# A minibinder against a Caldilineaceae antibiotic biosynthesis monooxygenase

The binder covers a largely hydrophobic β-sheet face of this monooxygenase and pairs, backbone to backbone, with the target's C-terminal strand.

Target sequence: MYASIRKGAVNSESNIAEVVRAIETGAFPILRGIAGFESAYIVRGDNDTFVAISIFADRAAAEASNQLILDWLRQNLGPMLAGPPEVMVGQVMLQA

Starting binder, 64 residues: MELTEERAREFAAEFAEYLKRKRVGNVLLVAEPVPGGLVRLEAVMPEPSEEVDRAFDEILRRLQ

Computed backbone of the complex, before any changes:
């Protein structure tokens, strides 16, 4: 299994709850359409930060998800984010 | 800090045992490939924990 992890922040003039809801309703359906999709999560951090996690059967699917989701974020939520998210793709070593 | 894949598997086994012993759940451990055929480990949790972070670092240093 491979994870795509996107760490981002919402700018000070925007509502993080609204951004998280928009990702859940708009971006998650895109993820579900990718072959090998297994699950997706959003974790709210402190200070208007969030971590979006998506899990796929193989690395190619996880990497493809990054392109699609970053394009979606830029087009739909770009003004509300403090900058482009940090992106990581890696192998799931354990899931507790 | 960066590990070989073999050391990363050893790390995952020790870290999993720590989490089980402390009854800590909701932790995802991911290995990101980096140049040189090595990996960088990252633990993702919904709730921050300095104790878990310290254990992560201690195990990582020992397996260097």
């Amino acid at each position: 299994m491979y994870a795509s992890i996107r760490k981002g922040a919402v700018n000070s003039e925007s509502n993080i709850a609204e951004v998280v809801r928009a990702i859940e309703t708009g971006a998650f359906p895109i993820l579900r359409g990718i072959a090998g999709f297994e699950s997706a999560y959003i974790v709210r951090g402190d200070n208007d930060t969030f971590v979006a996690i998506s899990i796929f059967a193989d690395r190619a699917a996880a990497e493809a998800s990054n392109q699609l989701i970053l394009d979606w974020l830029r087009q739909n939520l770009g003004p509300m984010l403090a900058g482009p998210p940090e992106v990581m793709v890696g192998q799931v070593m354990l899931q507790a | 800090m960066e590990l070989t894949e073999e050391r990363a598997r050893e790390f995952a086994a020790e870290f999993a045992e720590y989490l089980k012993r402390k009854r800590v759940g909701n932790v995802l451990l991911v290995a990101e490939p980096v140049p040189g055929g090595l990996v960088r480990l990252e633990a993702v949790m919904p709730e921050p924990s300095e104790e878990v972070d310290r254990a992560f670092d201690e195990i990582l240093r020992r397996l260097q």

All structures and binding outcomes here are computer predictions, not measurements. Each mutant is made from and compared with the template, the best design so far. Changes always refer to binder positions.

## L to M at position 41

If L is changed to M at position 41, the binder is predicted to bind about equally well. Either side chain, on the binder's second strand, only grazes target M93, so there is probably little to gain or lose. The template stays.

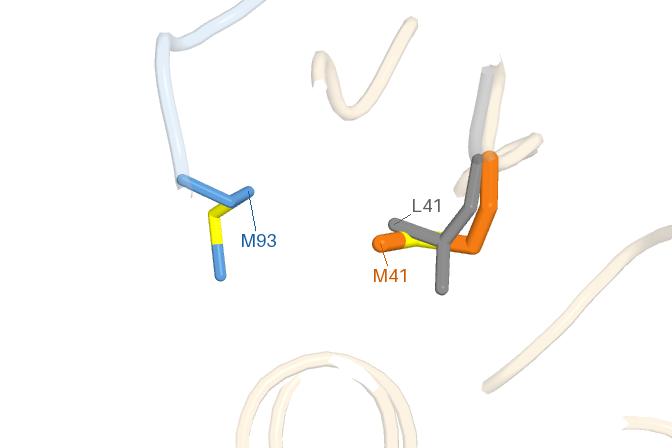
L to M at position 41 near target M93, with the old side chain gray, the new one orange and target residues blue. Only one of the repeated predictions is pictured each time, with dashes for its possible hydrogen bonds; the description keeps to bonds found in a majority of the models.

## E to Q at position 32 and P to D at position 35

For this binder, E to Q at position 32 with P to D at position 35 is predicted to be binding-neutral. Residue 32 rests against target M88 with or without its charge, and loop residue 35 makes no lasting target contact in either form. Neither change is kept.

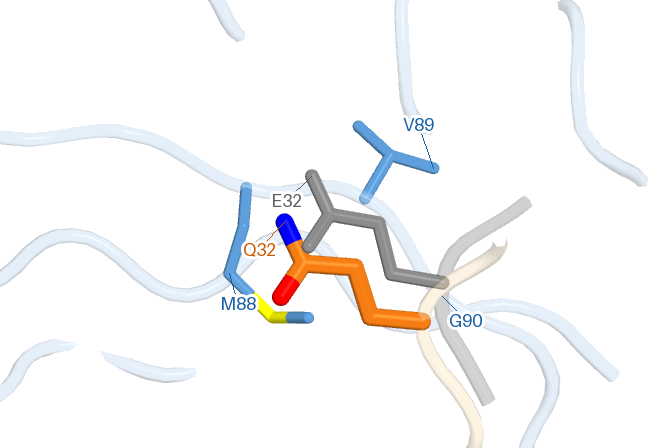
E to Q at position 32, with target M88, V89 and G90.

## A to I at position 16

On this prediction, A to I at position 16 would make binding weaker. In the binder's first helix, A16 sits against target L94, and the mutant cannot be placed reliably on the target. Isoleucine may be too bulky here, and alanine stays.

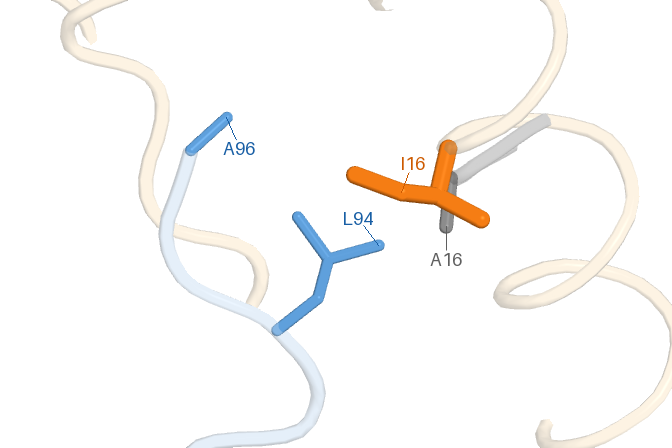
A to I at position 16, with target L94 and A96.

## L to Q at position 29

L to Q at position 29 appears detrimental to predicted binding. On the binder's first strand, L29 forms backbone hydrogen bonds with target M93 and L94 and packs against both. The mutant has no dependable bound structure, perhaps because a polar amide suits these greasy neighbours poorly. Leucine stays.

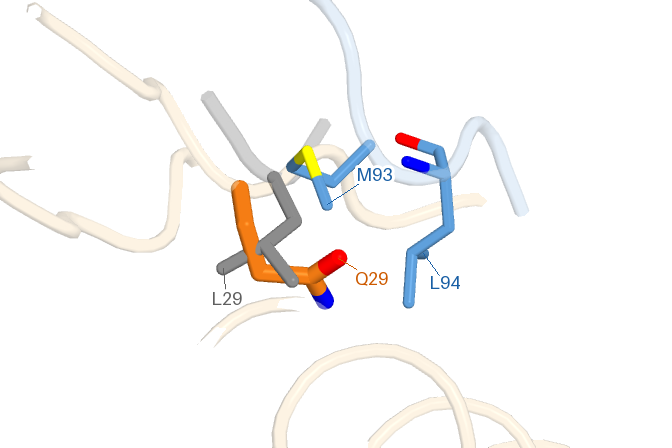
L to Q at position 29, overlaid on the template's pose, with target M93 and L94.

## L to A at positions 28 and 29

Judged against the template, the mutant with L to A at positions 28 and 29 has a looser predicted hold and is dropped. Binder L28 lies against target V92 and Q95, and binder L29 against target M93 and L94. Shortening both leaves the docking uncertain, plausibly through lost hydrophobic surface, though this mutant cannot apportion the loss.

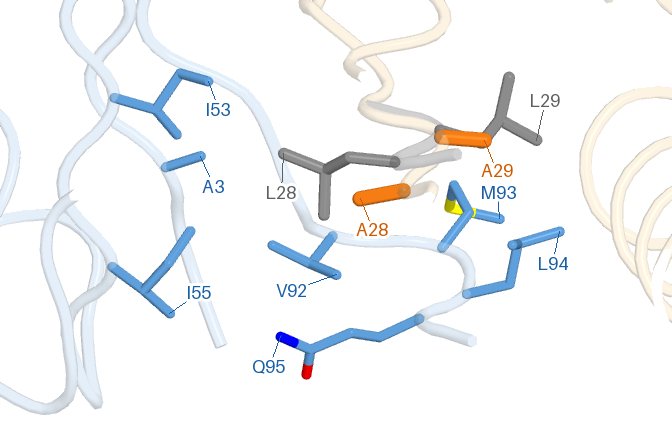
L to A at positions 28 and 29, with target residues including V92, M93, L94 and Q95.

## V to L at position 44

What V to L at position 44 produces is essentially unaltered predicted binding. On the second strand, valine only brushes target I5, V51 and I53, whereas the longer leucine settles against I5 and I53. The closer contact brings no evident benefit, and valine stays.

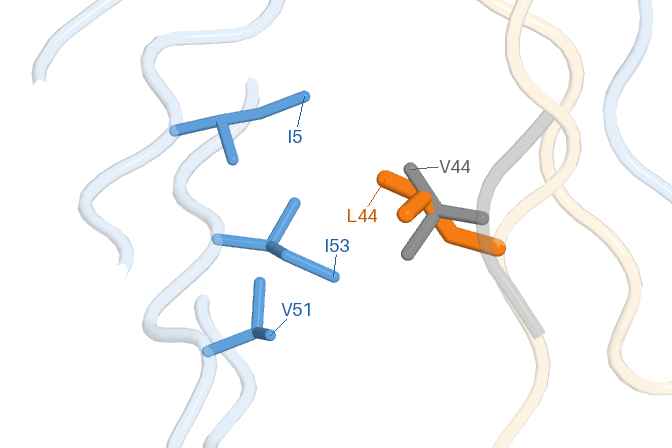
V to L at position 44, with target I5, V51 and I53.

## L to F at position 29

If L is changed to F at position 29, the binder is expected to bind worse. Leucine's fit against target M93 and L94 gives way to an uncertain placement. Hydrophobicity alone seems insufficient, as the rigid ring may be too large. The template is unchanged.

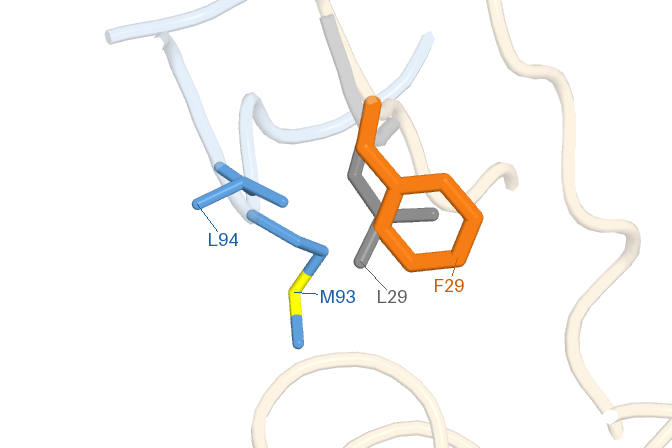
L to F at position 29, with target M93 and L94.

## N to L at position 26

For this binder, N to L at position 26 hinders predicted binding and is dropped. Binder N26, on the first strand, hydrogen-bonds to target A96, and the mutant has no clear binding mode. That bond joins backbone atoms, so the contacts do not explain why the side chain matters.

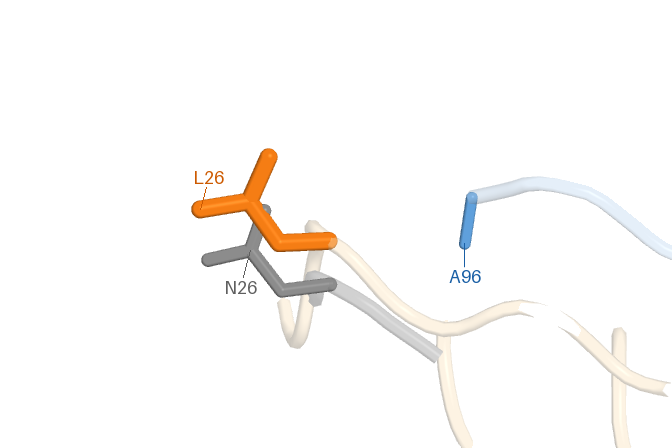
N to L at position 26, with target A96.

## R to E at position 9 and L to I at position 28

On this prediction, R to E at position 9 with L to I at position 28 would make binding stronger. Helix residue 9 only skims target M93, before and after. Residue 28 shifts from target V92 and Q95 to Y41, I53 and I55, and binder V30 gains contact with target A3.

The β-branched isoleucine suits a strand and may seat it better on the hydrophobic sheet, but neither change is tested alone. This mutant becomes the template.

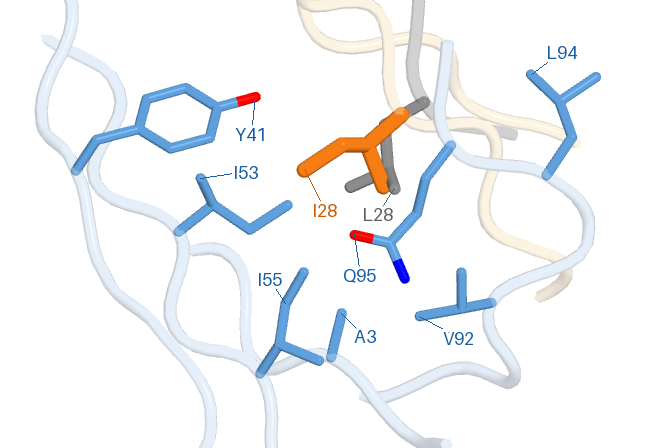
L to I at position 28, with target residues including Y41, I53, I55, V92 and Q95.

## L to M at position 19 and N to D at position 26

L to M at position 19 with N to D at position 26 appears severely detrimental to predicted binding. Both original residues meet target A96, binder L19 by packing and N26 through its backbone. The mutant does not dock convincingly. A more flexible side chain or a new negative charge near the end of the target chain could be responsible. Neither is kept.

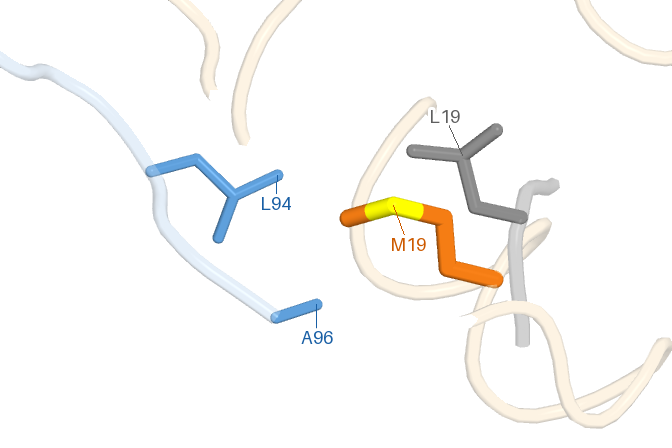
L to M at position 19, with target L94 and A96.

## A to E at position 8 and V to Q at position 30

Judged against the template, the mutant with A to E at position 8 and V to Q at position 30 has a far looser predicted hold and is discarded. Binder A8 hardly reaches target M93, while binder V30 nestles against target A3, I5 and G90. The mutant's placement is unreliable. Burying a polar group at position 30 is a plausible cause, though the glutamate may contribute.

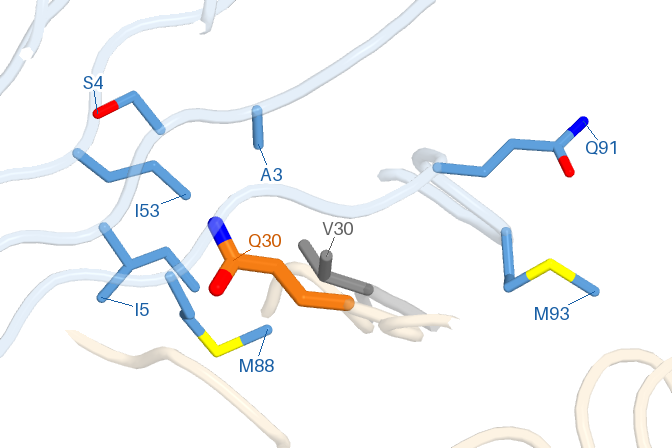
V to Q at position 30, overlaid on the template's pose, with target residues including A3, I5 and M88.

## V to P at position 27 and I to V at position 28

What V to P at position 27 with I to V at position 28 produces is weaker predicted binding. Proline keeps the backbone bond to target A96 and adds packing there. Valine retains target Y41, I53 and I55 and adds V92. Binder V30 also reaches target M88, and binder V44 gains a backbone hydrogen bond to target Y41.

However, binder N26 loses its backbone bond to target A96. Proline, lacking an amide hydrogen, may disturb the strand enough to outweigh the gains, though the smaller valine could also matter. The template stays.

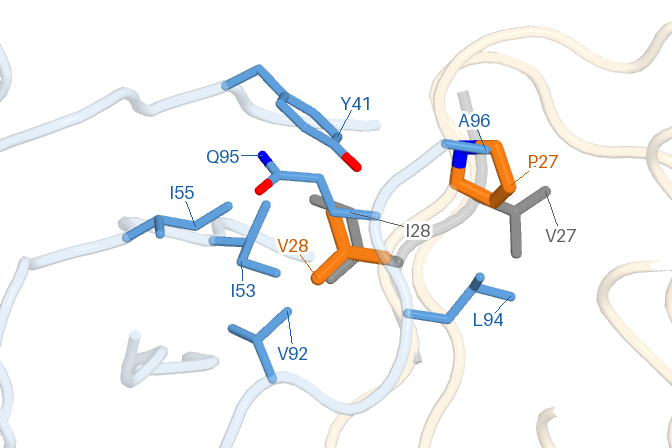
V to P at position 27 and I to V at position 28, with target residues including Y41, I53, I55 and A96.

## L to I at position 29

If L is changed to I at position 29, the binder is predicted to bind about equally well. Isoleucine preserves the backbone bonds and packing with target M93 and L94, and binder V30 picks up target M88. An aliphatic side chain of equal size seems acceptable, but leucine remains in the template.

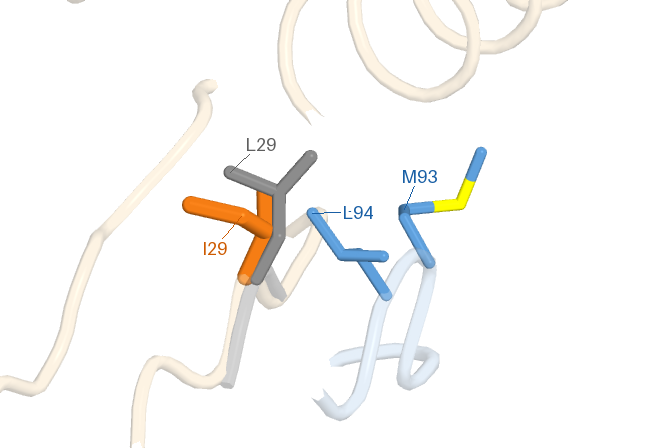
L to I at position 29, with target M93 and L94.

## L to A at position 29

For this binder, L to A at position 29 hinders predicted binding and is not kept. Alanine retains the backbone bonds and still touches target L94, but no longer packs against target M93. This suggests that strand pairing needs side-chain support.

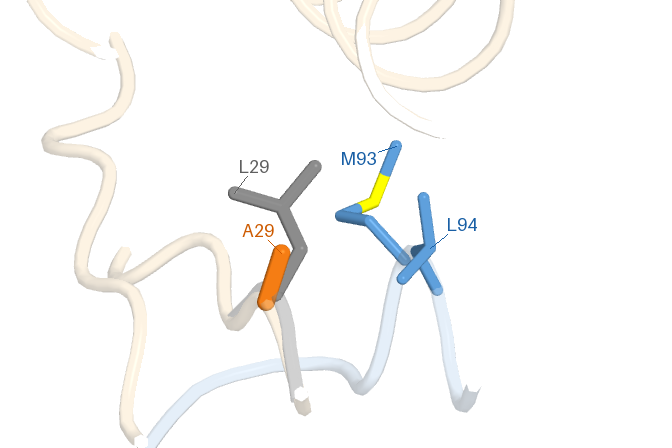
L to A at position 29, with target M93 and L94.

## A to R at position 31 and L to G at position 38

On this prediction, A to R at position 31 with L to G at position 38 would make binding weaker. Binder A31 pairs with the backbone of target Q91 and lies against target M93, while binder L38 has no persistent target contact. The mutant's bound arrangement is unclear. Arginine may crowd the interface, or glycine may destabilize the second strand. Both are dropped.

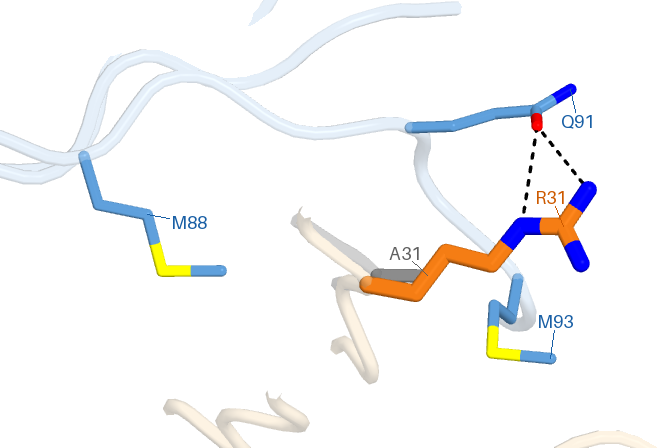
A to R at position 31, with target M88, Q91 and M93.

## V to M at position 44

V to M at position 44 appears detrimental to predicted binding. In this template, valine contacts target Y41, V51 and I53, and the mutant cannot be positioned with confidence. Since the earlier template tolerates leucine, the trouble may be methionine's long, unbranched shape. Valine stays.

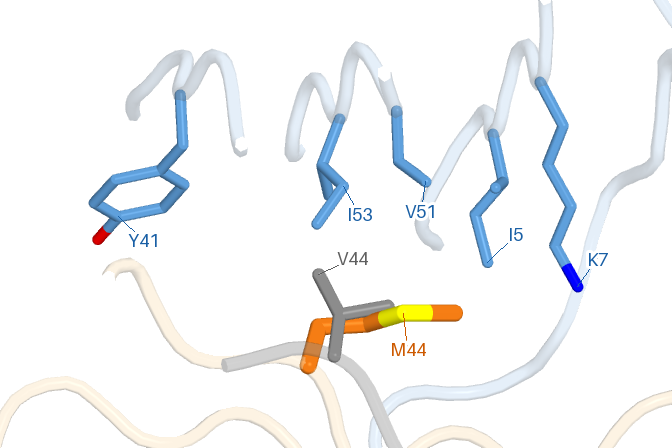
V to M at position 44, with target I5, K7, Y41, V51 and I53.

## P to L at position 46

Judged against the template, the mutant with P to L at position 46 has a far firmer predicted hold. The loop proline only grazes target V43, whereas leucine lies against target Y41. Binder E32 gains contact with target V89, while binder F15 loses target L94. Leucine may help by covering the aromatic ring, or removing proline may let the loop settle. The change is kept.

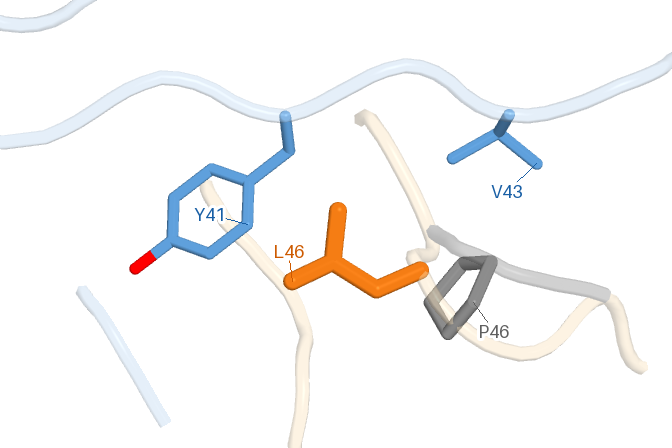
P to L at position 46, with target Y41 and V43.

## The resulting design

The best design combines R to E at position 9, L to I at position 28 and P to L at position 46. It is predicted to bind far better than the start, with a confidently modelled interface.

Final sequence: MELTEERAEEFAAEFAEYLKRKRVGNVILVAEPVPGGLVRLEAVMLEPSEEVDRAFDEILRRLQ

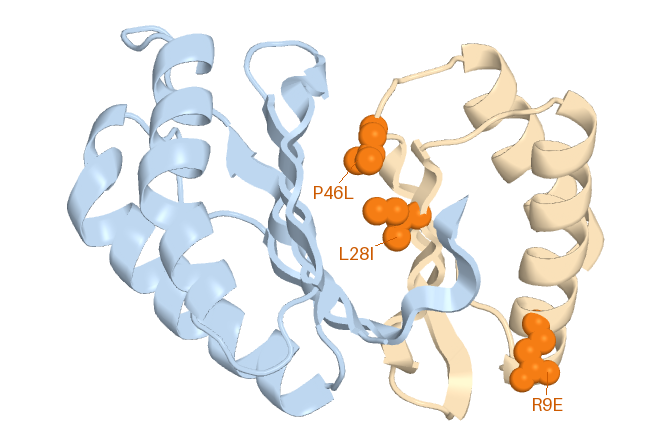
The final complex, with the target pale blue, the binder pale orange and the changed side chains as orange spheres.

## What this target wants from a binder

The predictions favor a strand whose positions 26, 27, 29 and 31 pair with the backbone of target Q91, M93, L94 and A96. Along it, they prefer asparagine at 26 and leucine or isoleucine at 29.

Branched hydrophobic residues cover the target's sheet in the best design: I28, V30, V44 and L46, the last giving the largest predicted gain. Binder A12 and L19 meet the target's terminal strand from the helix, and binder E42 forms a salt bridge with target K7. Positions 32, 35 and 41 tolerate the changes tried.

The predictions disfavor glutamine, phenylalanine or alanine at 29, extra bulk at 16, leucine at 26 and methionine at 44. On the less certain evidence of paired changes, they also argue against aspartate at 26, proline at 27 and large polar residues at 30 or 31.